Antibody mutations at the RadC interface

The target is the Streptococcus DNA repair protein RadC, or possibly one domain of it: MAIYLDTQNRIIEQRTIFIGSVRRSIAEPREILYYACKNMATSVIIVHNHPSGSPEPSENDLQFTQKMKRSCEDIGIICLDHIVIGKYQYYSFREETDVL

The starting antibody Fv, numbered sequentially along each chain: VH: EVQLQESGPSLVKPSQTLSLTCSVTGDSITNRKWSWIRKFPGNKLEYMGYISIDGSTYYHPSLKSRISITRDTSKNQYYLQLNSVTTEDTATYYCASLSLGVWGAGTTVTVSS VL: DIVLTQSPATLSVTPGDSVSLSCRASQSVDVFLHWYQQKSHESPRLLIKYAVILMSGIPSRFSGSGSGTDFTLSINSVETEDFGMYFCQQNKEFPYTFGGGTKLEIK

Every structure and binding outcome here comes from computation, with nothing measured experimentally.

Trial 1. Problem: True or false: heavy-chain S56D with light-chain V52D is predicted to outbind the parent sequence (the best so far, here the starting design). Solution: False, it should underperform badly. Light-chain Val52 packs against target Asn9 and Ile11, while heavy-chain Ser56 has no steady contact. The variant cannot be placed reliably, perhaps because a charge suits the nonpolar Ile11 poorly.

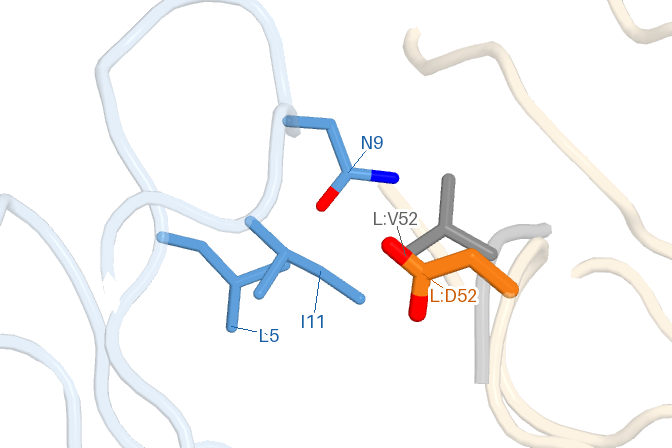
Light-chain V52D overlaid on the parent pose near target Leu5, Asn9 and Ile11, with the old side chain gray, the new orange and the target blue. Only one of the repeated predictions is pictured each time, with dashes for its possible hydrogen bonds; the text follows the consensus of the predictions, so the two can differ.

Trial 2. Problem: How do heavy-chain I53R and light-chain Y50N change predicted affinity? Solution: They probably lower it. Light-chain Tyr50 lies against target Leu80, Asp81 and Arg94 and hydrogen-bonds to Asp81 and Asn9. The smaller asparagine loses these bonds and only grazes the surface, while heavy-chain Arg53 adds little.

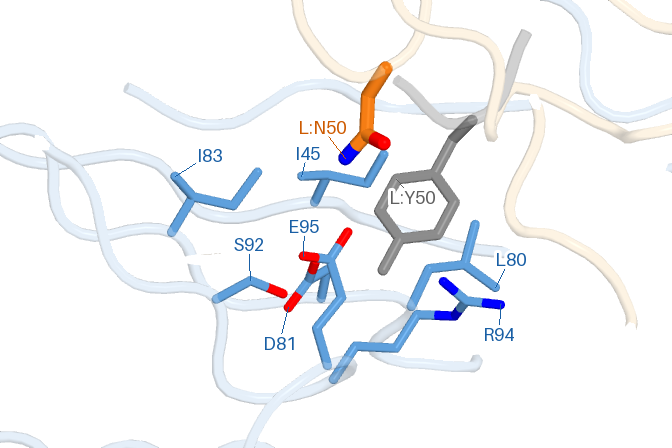
Light-chain Y50N near target Leu80, Asp81 and Arg94.

Trial 3. Problem: Is predicted binding gained or reduced with heavy-chain R32H and S99V? Solution: Greatly reduced. Histidine gives up arginine's salt bridge to target Glu56, and valine lacks the serine hydroxyl that bonds to target Glu96. New hydrogen bonds, from histidine to Glu96 and from valine's backbone to target Tyr90, apparently cannot compensate.

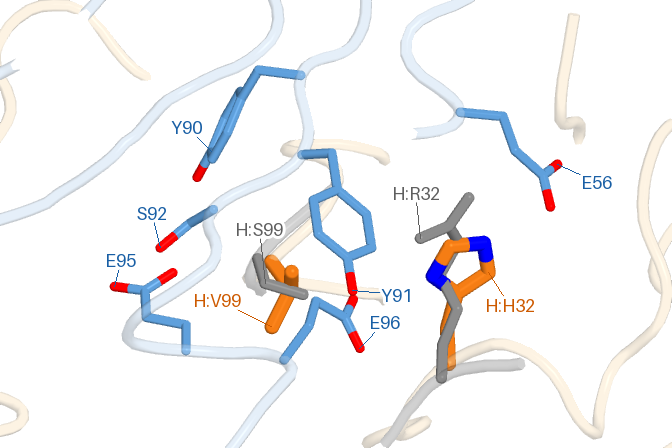
Heavy-chain R32H and S99V near target Glu56, Tyr90 and Glu96.

Trial 4. Problem: Tighter or looser predicted binding after heavy-chain G101S and light-chain V31S? Solution: Tighter, and both mutations enter the parent sequence. Where glycine scarcely reached target Tyr90, heavy-chain Ser101 packs against it and hydrogen-bonds to its backbone. Heavy-chain Lys33 also gains a salt bridge to target Asp98. These gains may outweigh light-chain Ser31's reduced contact with target Asn9 and Leu80.

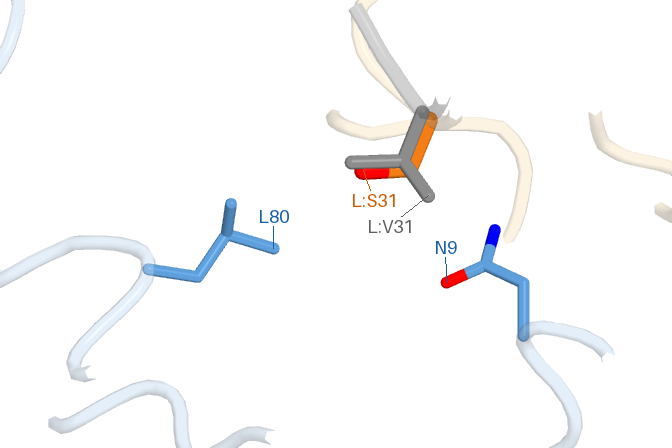
Light-chain V31S near target Asn9 and Leu80.

Trial 5. Problem: True or false: light-chain H34Y with Y50L is expected to outbind the parent sequence. Solution: False, it would underperform. Tyr34 hydrogen-bonds to target Glu95, which histidine only brushed, but light-chain Asn91 loses its own bond there. Leu50 keeps just the packing on target Ile45, suggesting that hydrophobicity alone cannot replace tyrosine's ring and hydroxyl.

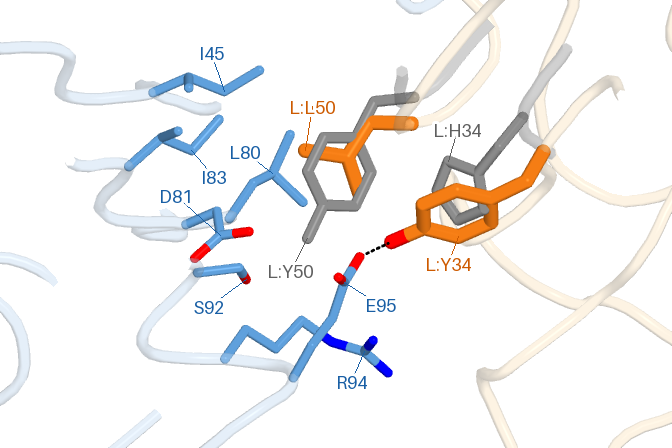
Light-chain H34Y and Y50L near target Ile45, Asp81 and Glu95.

Trial 6. Problem: How do heavy-chain I53L and S97I change predicted affinity? Solution: They probably leave it unchanged, and neither is kept. Leucine loosens the packing on target Thr97, and isoleucine drops serine's hydrogen bond to target Glu96. The contacts do not explain why these losses cost so little.

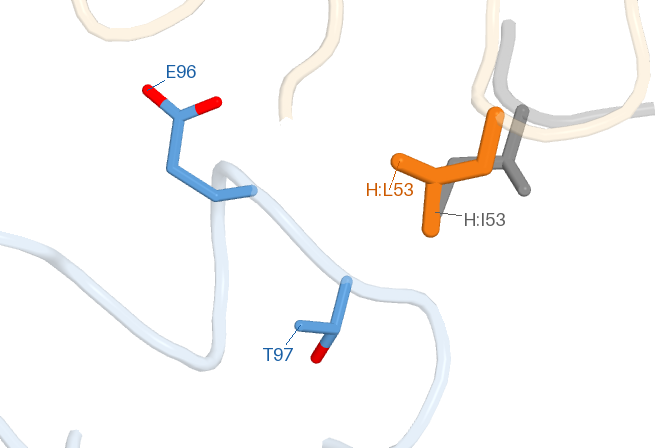
Heavy-chain I53L near target Glu96 and Thr97.

Trial 7. Problem: Is predicted binding gained or reduced with heavy-chain S52D and light-chain V52P? Solution: Reduced. Replacing a barely engaged serine with aspartate sets a negative charge beside target Asp98, a likely repulsion. Proline retains valine's packing on target Asn9 and Ile11, but neighboring light-chain Tyr50 loses its backbone bond to Asn9.

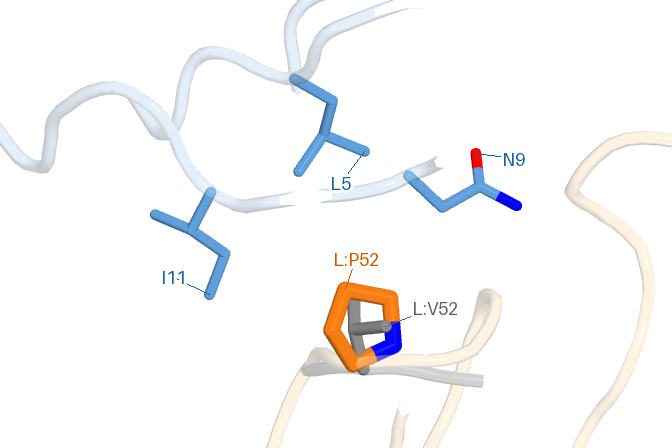
Light-chain V52P near target Leu5, Asn9 and Ile11.

Trial 8. Problem: Tighter or looser predicted binding after heavy-chain R32K and L100G? Solution: Tighter, so both join the parent sequence. Lysine preserves arginine's salt bridge to target Glu56 and its packing on Tyr91 and Glu96. Position 100 hardly contacts the target either way, but heavy-chain Ser101 adds a backbone hydrogen bond to target Tyr90. Glycine may let the loop settle closer.

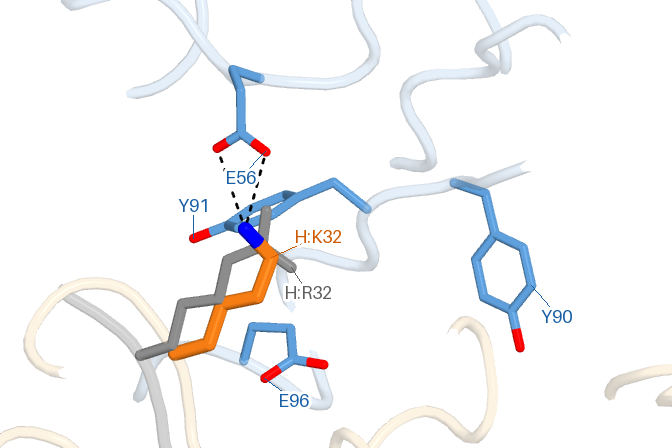
Heavy-chain R32K near target Glu56, Tyr91 and Glu96.

Trial 9. Problem: True or false: light-chain H34Q with V52L is predicted to outbind the parent sequence. Solution: False, it should fall far short, and no dependable pose emerges. His34 only skims target Glu95, while Val52 rests on target Asn9 and Ile11. Leucine may fit there poorly, though either mutation could be responsible.

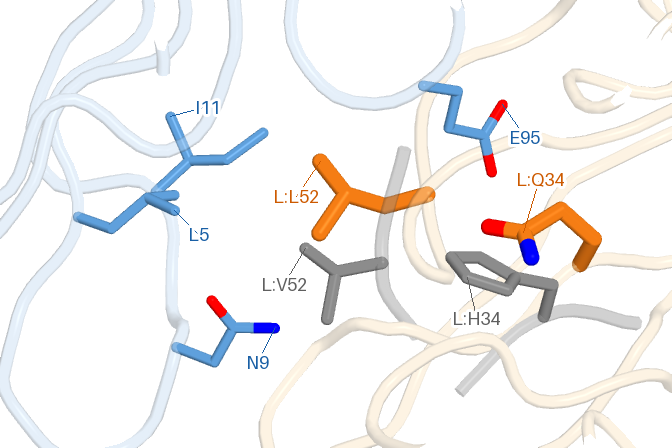
Light-chain V52L and H34Q with target Asn9, Ile11 and Glu95.

Trial 10. Problem: How do heavy-chain S101N and light-chain H34F change predicted affinity? Solution: They probably lower it sharply, leaving the binding geometry uncertain. Heavy-chain Ser101 makes two hydrogen bonds with target Tyr90, an arrangement the larger asparagine may disrupt. Phenylalanine also removes the polar ring of light-chain His34 near target Glu95.

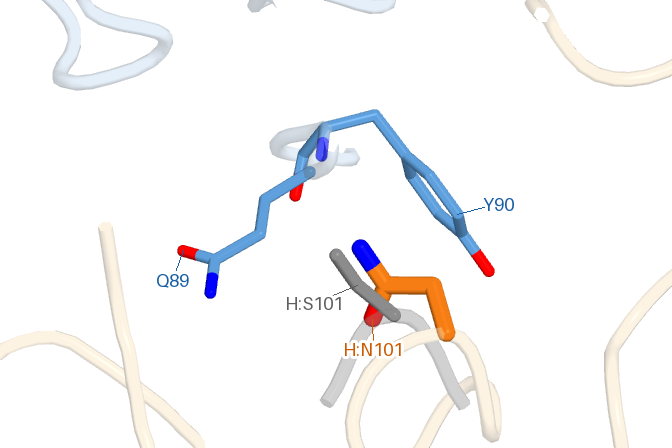
Heavy-chain S101N overlaid on the parent pose near target Gln89 and Tyr90.

Trial 11. Problem: Is predicted binding gained or reduced with heavy-chain K33D and light-chain S56Y? Solution: Severely reduced, with no trustworthy pose. Heavy-chain Lys33 lies along target Glu96 and Thr97 and pairs with Asp98, so reversing its charge plausibly turns attraction into repulsion. Tyrosine also adds bulk where light-chain Ser56 meets target Ile85.

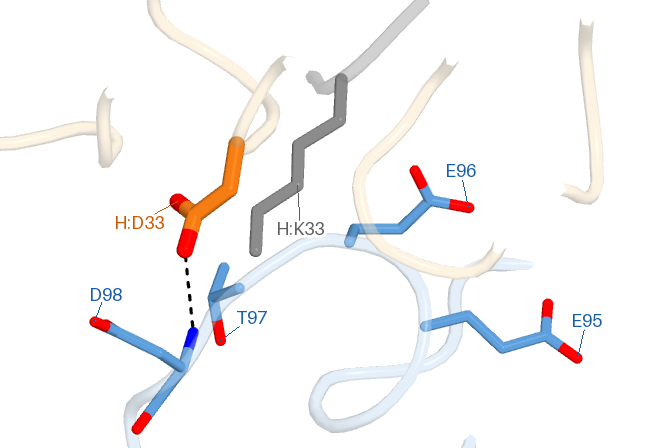
Heavy-chain K33D with target Glu96, Thr97 and Asp98.

Trial 12. Problem: Tighter or looser predicted binding after light-chain F32D and Y50Q? Solution: Much looser, and the complex cannot be modelled confidently. Phe32 covers target Leu80 and Arg94, and Tyr50 covers target Ile45, Leu80 and Asp81. Removing both rings probably leaves this partly hydrophobic patch without a matching surface.

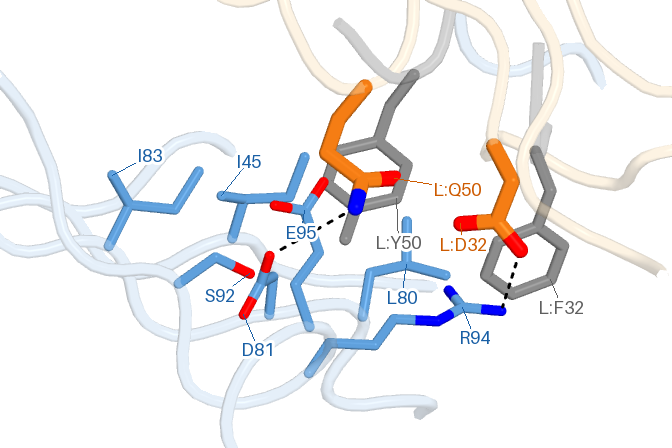
Light-chain F32D and Y50Q with target Ile45, Leu80, Asp81 and Arg94.

Trial 13. Problem: True or false: heavy-chain I53Y with light-chain V52I is expected to outbind the parent sequence. Solution: False, it would underperform by a wide margin. Tyrosine turns a faint contact into packing on target Thr97 and Asp98, with a hydrogen bond to Asp98. Isoleucine keeps valine's contacts and reaches target Leu5. These added contacts leave the decline unexplained.

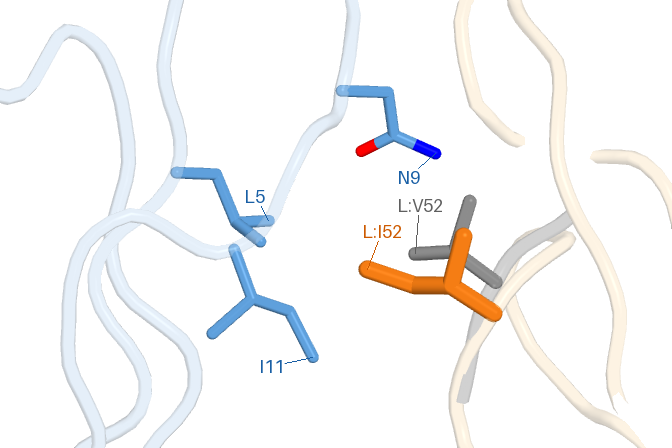
Light-chain V52I near target Leu5, Asn9 and Ile11.

Trial 14. Problem: How do light-chain A51V and I53L change predicted affinity? Solution: They probably raise it, and the parent sequence takes both. Val51 packs against target Asn9, which alanine barely reached, although Leu53 sits more loosely on target Ile3 and Ile45. Light-chain Val52 trades target Asn9 for Leu5, and light-chain Asp30 gains a backbone bond to Asn9. The benefit may come from this overall repacking.

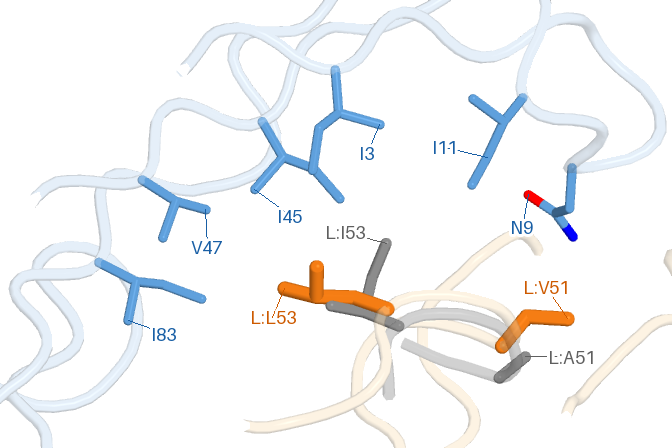
Light-chain A51V and I53L near target Ile3, Asn9 and Ile45.

Trial 15. Problem: Is predicted binding gained or reduced with heavy-chain D27Y and light-chain H34Y? Solution: Greatly reduced. Heavy-chain Tyr27 removes a like-charge pairing with target Glu56 and bonds to target Glu96, while light-chain Tyr34 finds no steady contact. Heavy-chain Lys32 leaves target Glu56 and Tyr91 for salt bridges with Glu95 and Glu96, possibly a costly exchange.

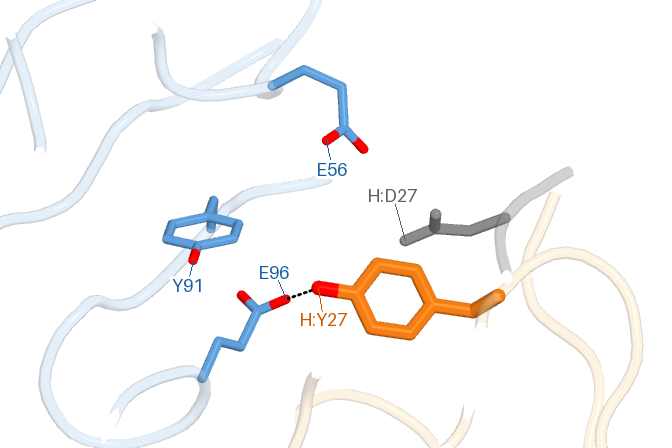
Heavy-chain D27Y near target Glu56, Tyr91 and Glu96.

Trial 16. Problem: Tighter or looser predicted binding after heavy-chain S99G and light-chain D30H? Solution: Looser. Glycine keeps the backbone bond to target Tyr90 but loses serine's packing on target Glu95 and Glu96 and its bonds to Glu96. Histidine retains aspartate's backbone bond to target Asn9, so the missing serine is the likelier cause.

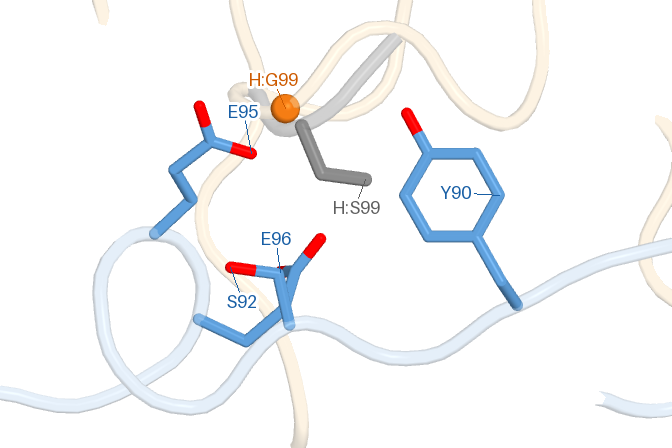
Heavy-chain S99G near target Tyr90, Glu95 and Glu96.

Trial 17. Problem: True or false: light-chain Y50R with M55I is predicted to outbind the parent sequence. Solution: False, it should do far worse, with no reliable pose. Arginine could in principle pair with target Asp81, but it sacrifices the ring lying on Ile45 and Leu80. Branched isoleucine may also disturb methionine's packing on target Tyr90.

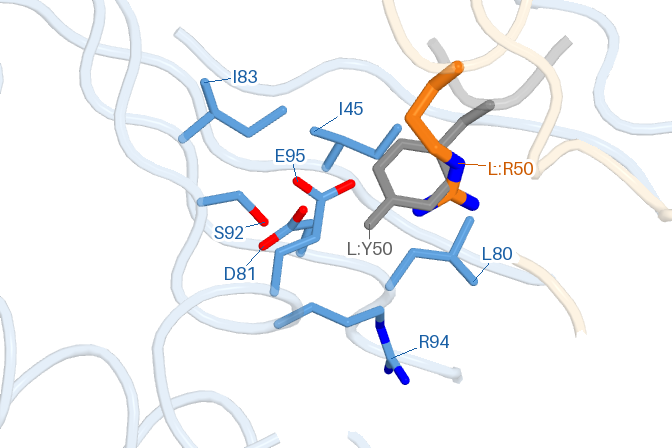
Light-chain Y50R with target Ile45, Leu80 and Asp81.

The best design is the one from trial 14, carrying heavy-chain R32K, L100G and G101S and light-chain V31S, A51V and I53L. It is predicted to bind far better than the starting design, with a confidently modelled interface.

Its sequence: VH: EVQLQESGPSLVKPSQTLSLTCSVTGDSITNKKWSWIRKFPGNKLEYMGYISIDGSTYYHPSLKSRISITRDTSKNQYYLQLNSVTTEDTATYYCASLSGSVWGAGTTVTVSS VL: DIVLTQSPATLSVTPGDSVSLSCRASQSVDSFLHWYQQKSHESPRLLIKYVVLLMSGIPSRFSGSGSGTDFTLSINSVETEDFGMYFCQQNKEFPYTFGGGTKLEIK

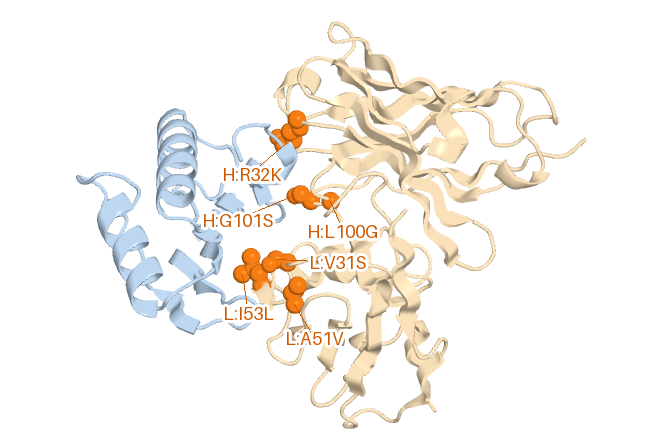
The final complex, with the target pale blue, the binder pale orange and the mutated side chains as orange spheres.

Because mutations come in pairs, preferences at single positions remain inferences. On the heavy chain, the predictions favor positive side chains at 32 and 33, facing target Glu56 and Asp98. They also favor small hydrogen-bonding serines at 99 and 101, against target Glu96 and Tyr90, with glycine between them.

On the light chain, they favor aromatic Phe32 and Tyr50 over the target patch of Ile45, Leu80, Asp81 and Arg94, with tyrosine bonding to Asp81. Compact valines at 51 and 52 suit target Asn9, Leu5 and Ile11. Light-chain Lys49 and Asn91 supply polar partners for target Glu95, while light-chain Leu46 and Met55 pack on target Tyr90.

The predictions argue against adding negative charge near target Asp98, removing the heavy-chain hydroxyl at 99, and replacing light-chain His34, Tyr50 or Val52. Extra contacts alone do not ensure better predicted binding.